Scientist: The target is a carrier domain-containing protein from Pseudomonadota. The site is a largely helical face, where a hydrophobic patch is bordered by acidic side chains, and the binder is a nanobody.

Target sequence: MNENTVGTHTIDEIILIISEVLQLSDRVRQRMTAETQLLGAVPEFDSMAVVSVITALEEHYGFVIDDDEVEASTFETVGSLVDFVNGKLL

Starting nanobody: QVQLQESGGGLVQAGGSLRLSCAASGSLSSLALIGWYRQAPGKQRELVAHSIGRLLTFYADSVKGRFTISRDNAKNTVYLQMNSLKPEDTAVYYCNAREKTPSGGLEEYWGQGTQVTVSS

Colleague: Every structure and binding outcome here comes from computation, not measurement. Numbering runs sequentially along each chain, with no antibody scheme. Each design is compared with the template, meaning the best one so far.

Scientist: In CDR2, R54 forms a salt bridge with the target's D68 and a backbone hydrogen bond with its D67. True or false: R54→H would outperform the starting design.

Colleague: False, it is predicted to underperform. Histidine keeps the backbone bond and adds another hydrogen bond to D67, but the salt bridge goes. A shorter, mostly neutral side chain probably suits these aspartates less well.

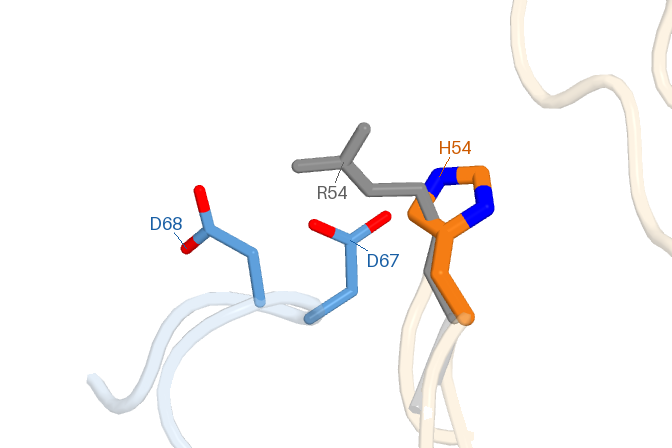
R54→H beside the target's D67 and D68, with the old side chain gray, the new one orange and target residues blue. Dashes in these pictures mark polar contacts in a single prediction; a bond that most other predictions lack is treated as absent in the text.

Scientist: Beside R54, G53 grazes the target's D67, and L55 rests against its D68 and E71. If I introduce G53→D, R54→T and L55→P together, does binding go down?

Colleague: Yes, predicted binding drops sharply, and no reliable pose emerges. The loop becomes more negative next to an acidic surface, and proline restricts its backbone. Either could matter, but these replacements can't be judged separately.

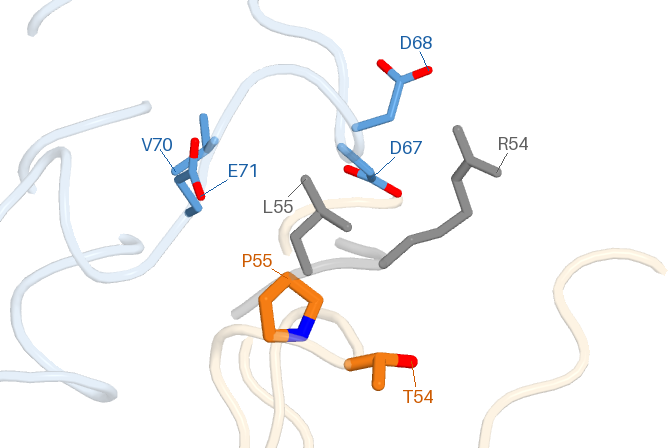
R54→T and L55→P with the target's D67, D68, V70 and E71.

Scientist: What is your verdict on R54→E alone, in place of the arginine that pairs with the target's D68: a help, a hindrance or neither?

Colleague: A predicted hindrance. The backbone bond survives, but glutamate puts a negative charge close to the target's D67. Histidine and glutamate both keep that bond and both fall short, suggesting that arginine's charge or reach contributes too.

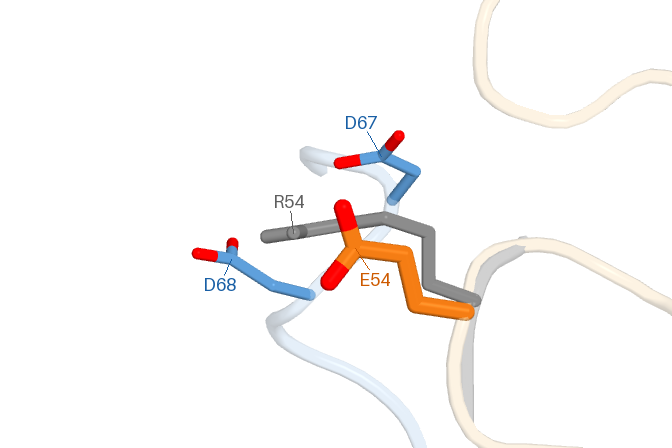
R54→E near the target's D67 and D68.

Scientist: I52, also in CDR2, lies against the target's S47, V50 and V51. What happens with I52→V?

Colleague: Predicted binding increases, and this becomes the template. Valine stays against V50 and V51, while the binder's L56 leaves the target's F75 and gains its V50 and V70. Losing a methyl group may let the loop settle more snugly onto the hydrophobic patch.

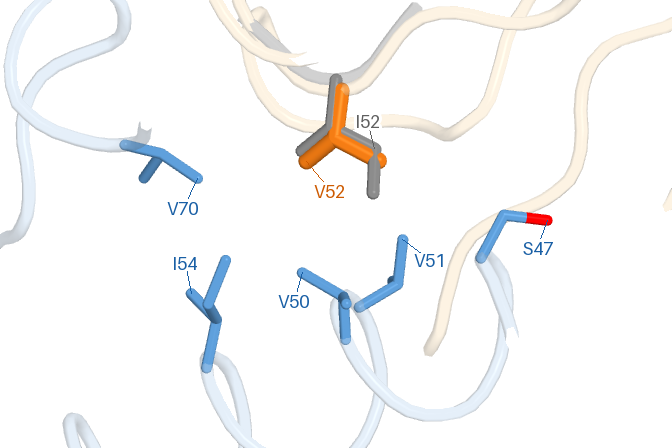
I52→V among the target's S47, V50, V51, I54 and V70.

Scientist: In this template, the binder's H50 only brushes the target's S47. Which way does affinity move with H50→Y?

Colleague: Steeply downward in the prediction, with no dependable pose. The contacts don't explain it, though the longer tyrosine may not fit at the base of CDR2.

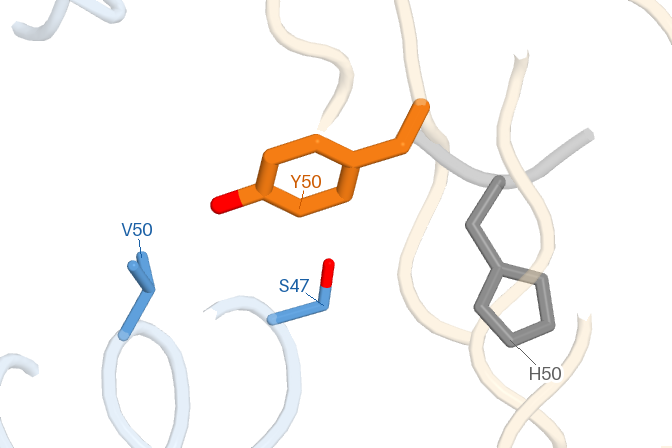
H50→Y beside the target's S47 and V50.

Scientist: Over in CDR3, L106 leans on the target's M48. What is the binding outcome of L106→K?

Colleague: A large predicted reduction. Lysine finds no lasting contact, although the binder's L33 and L56 gain the target's V51 and F75, respectively. Methionine offers a charged group no partner, so the lost hydrophobic contact is the likely cost.

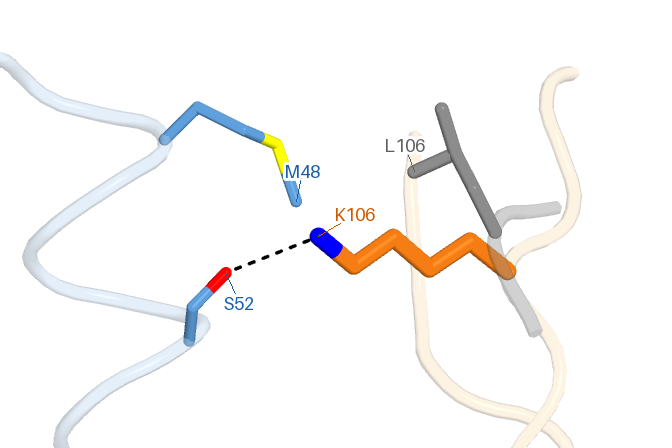
L106→K near the target's M48 and S52.

Scientist: The binder's L56 nestles among the target's V50, V70, E71 and A72. True or false: L56→F would beat the template.

Colleague: False, it is expected to do far worse. The pose shifts, putting phenylalanine against the target's D46 and S47. CDR1 picks up contacts, but the binder's R54 loses both its backbone bond and the salt bridge it makes with the target's D67 in this template. The ring seems too bulky for leucine's niche.

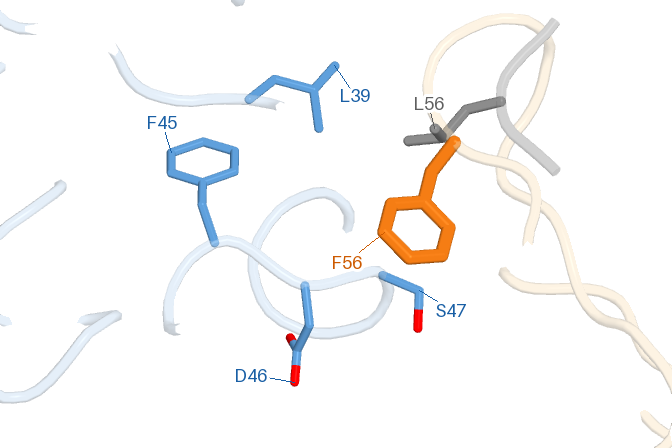
L56→F with the target's L39, F45, D46 and S47, the old binder laid onto the new pose.

Scientist: The binder's G53 makes only a glancing contact with the target's D67. With G53→P, does binding go down?

Colleague: Yes, the prediction falls heavily, and no convincing pose is found. Glycine can adopt backbone angles that proline cannot, and it may need them to position its neighbor R54.

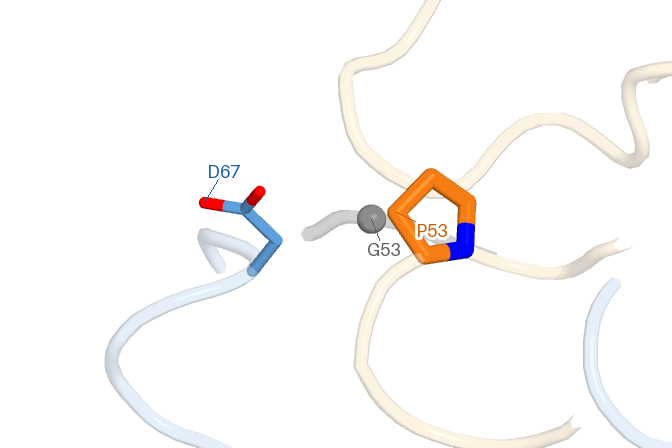
G53→P next to the target's D67.

Scientist: In CDR1, S30 sits against the target's D67. Does S30→A help, hinder or neither?

Colleague: Neither, really, in the prediction, so serine stays. Alanine only skims D67, which suggests that the hydroxyl and its contact add little.

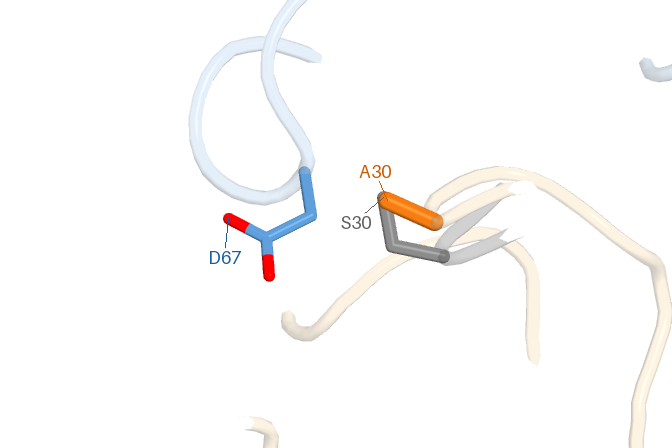
S30→A beside the target's D67.

Scientist: R98, in CDR3, lies along the target's M48. Suppose I introduce R98→I: what happens?

Colleague: Predicted binding decreases. Isoleucine still touches M48, and the binder's L33 gains the target's V51, so the contacts give no clear cause. Perhaps a short, branched side chain covers methionine less well than a long one.

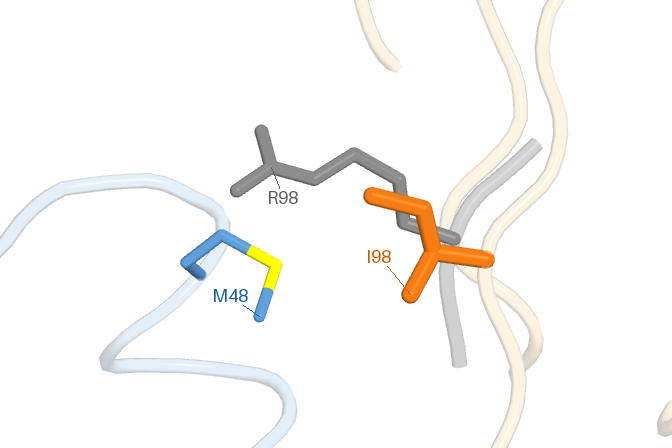
R98→I against the target's M48.

Scientist: In CDR1, L31 touches the target's I65 and D67, and L33 its S47 and M48. In CDR3, P102 just reaches the target's E59. Which way does affinity go with L31→D, L33→F and P102→L together?

Colleague: Far downward, as modelled, and the complex has no trustworthy pose. Aspartate could be repelled by D67, or phenylalanine could crowd the interface, but no single replacement can be blamed.

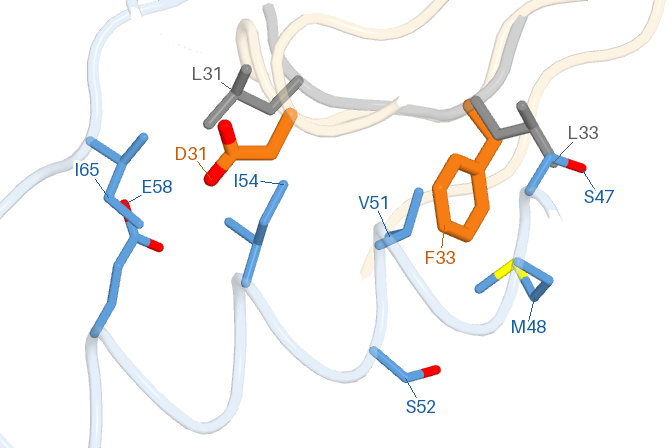
L31→D and L33→F near the target's S47, M48, V51, I54 and I65, the variant laid onto the earlier design's pose.

Scientist: What is the outcome of L33→S alone, replacing the leucine that meets the target's S47 and M48?

Colleague: A large reduction in computed binding. Serine hydrogen-bonds to S47 but loses M48, and the binder's R54 gives up its salt bridge with the target's D67. New contacts from the binder's V52 and F58 don't compensate. A small polar group probably leaves this hydrophobic spot underfilled.

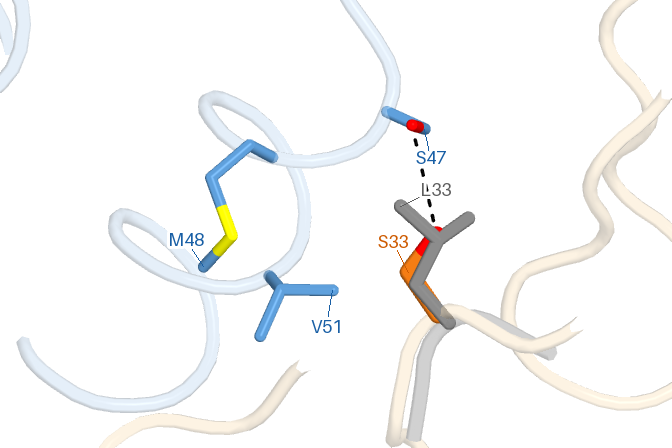
L33→S with the target's S47, M48 and V51.

Scientist: Back to the binder's R98, against the target's M48. True or false: R98→Y would outperform the template.

Colleague: True, it is predicted to, and it becomes the template. Tyrosine keeps the M48 contact. The binder's L33 gains the target's V51, V52 gains its S47, and S29 hydrogen-bonds to its D67. Meanwhile the binder's L31 loses its contacts and R54 its salt bridge, so that ion pair is evidently dispensable here. Aromatic rings pair well with methionine, and since isoleucine fared worse, shape probably matters more than hydrophobicity alone.

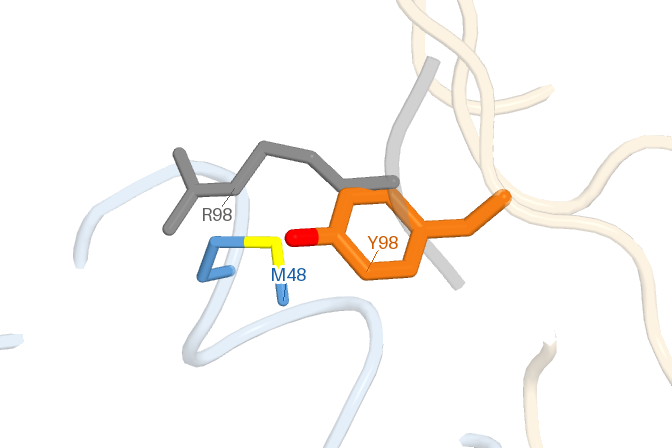
R98→Y against the target's M48.

Scientist: Its CDR3 neighbor E99 has no persistent contact with the target. If I introduce E99→A, does binding go down?

Colleague: No, predicted binding holds steady, and the template is unchanged. Alanine makes no lasting contact either. Removing a negative charge seems to bring little this far from the target's acids.

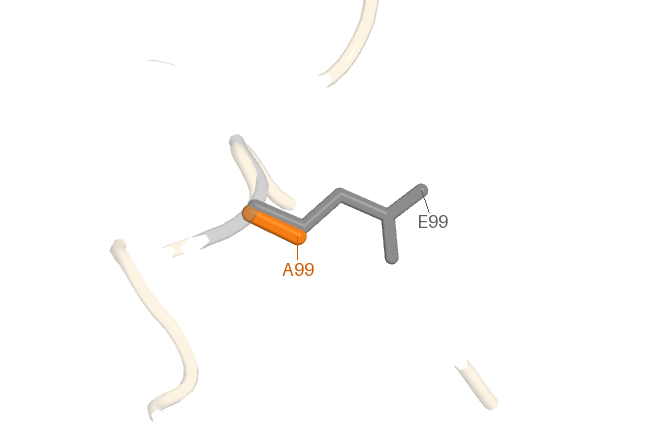
E99→A, with no target residue close enough to be drawn.

Scientist: Further along CDR3, G104 grazes the target's T55. What is your verdict on G104→A?

Colleague: Neither a help nor a hindrance in the prediction, so glycine remains. Alanine touches T55 just as lightly, and there appears to be room for its methyl group.

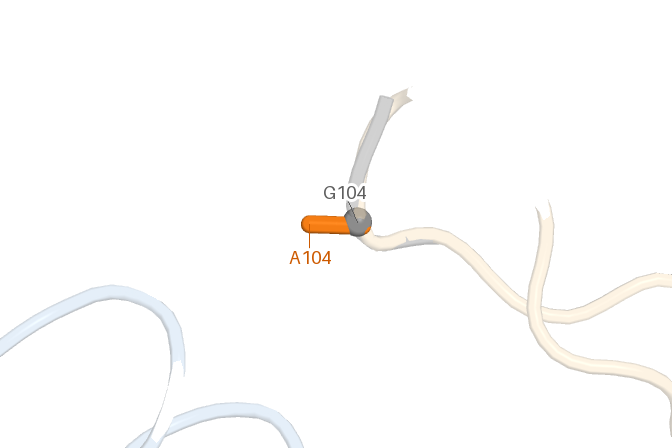
G104→A, with no target residue near enough to be shown.

Scientist: In CDR1, S30 now has no stable contact and A32 touches the target's V51. In CDR2, L55 rests on the target's D68 and E71. What happens with S30→M, A32→R and L55→R together?

Colleague: Predicted binding increases, and all three pass into the template. R32 lies along the target's V51 and I54 and forms a salt bridge with its E58. R55 pairs with the target's E71 and hydrogen-bonds to the backbone of its D68. M30 makes no steady contact, and the binder's S29 loses its hydrogen bond. The arginines plausibly help by reaching the acidic rim, though no design isolates either one.

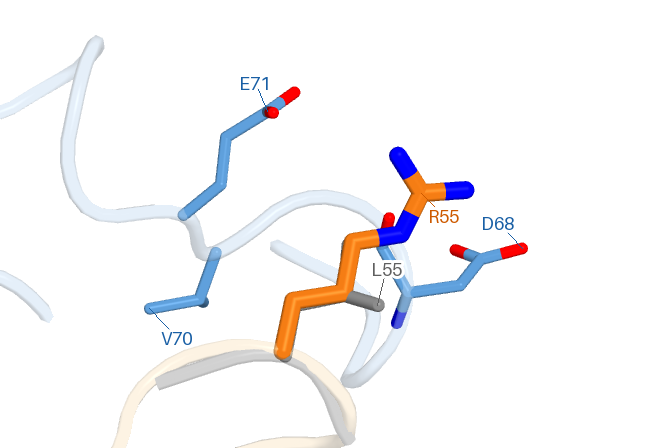
L55→R with the target's D68, V70 and E71.

Scientist: The binder's V52 contacts the target's S47 and V51, while G53 brushes its D67 and G104 its T55 and E59. Which direction does affinity take with V52→P, G53→M and G104→N?

Colleague: Sharply downward, as predicted. P52 touches the target's S47 and V50, M53 reaches its I54, D67 and V70, and N104 hydrogen-bonds to its E59. The binder's R71 also gains a salt bridge with D67. But the binder's R32, R54 and L56 lose the target's I54, D68 and V70, respectively. A reshaped CDR2 may outweigh the new contacts, though the three effects can't be separated.

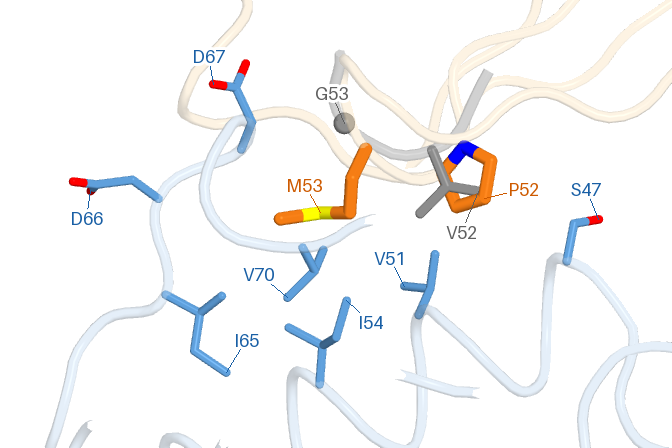
V52→P and G53→M among the target's S47, V51, I54, I65, D66, D67 and V70.

Scientist: Which design comes out best overall?

Colleague: The one carrying S30→M, A32→R, I52→V, L55→R and R98→Y. Its modelled interface is confident, and it is predicted to bind far better than the start.

Its sequence: QVQLQESGGGLVQAGGSLRLSCAASGSLSMLRLIGWYRQAPGKQRELVAHSVGRRLTFYADSVKGRFTISRDNAKNTVYLQMNSLKPEDTAVYYCNAYEKTPSGGLEEYWGQGTQVTVSS

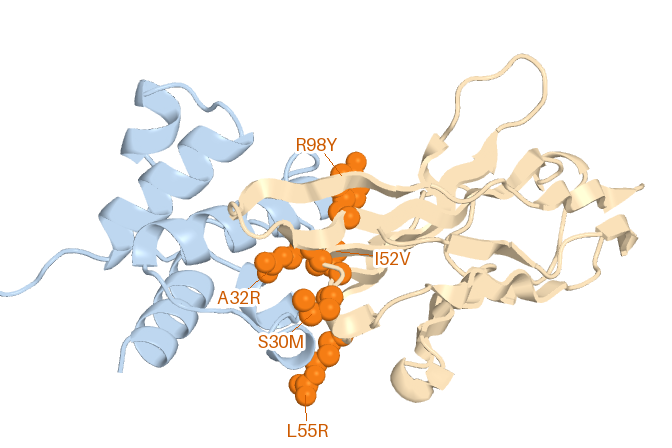
The whole final complex, with the target pale blue, the binder pale orange and side chains that differ from the start as orange spheres.

Scientist: So what does this target want from a binder?

Colleague: The predictions favor closely fitted nonpolar side chains over the target's M48, V50, V51 and V70. On the binder, that means leucine at 33, 56 and 106, valine at 52 and tyrosine at 98. The binder's H50 and F58 flank the target's S47, though F58 is never varied.

Around that core, they favor long, positive side chains. The binder's R32 and K100 pair with the target's E58, and R55 with its E71, although their individual contributions are unknown. The binder's R54 holds a backbone bond to the target's D67, and every design that replaces the neighboring G53 fares far worse. Alanine makes little difference at binder positions 30, 99 and 104.

The predictions argue against larger rings at binder positions 50 and 56, serine at 33, lysine at 106, isoleucine at 98, histidine or glutamate at 54, and proline at 53. Extra contacts do not seem to pay when they disturb the seating of CDR2.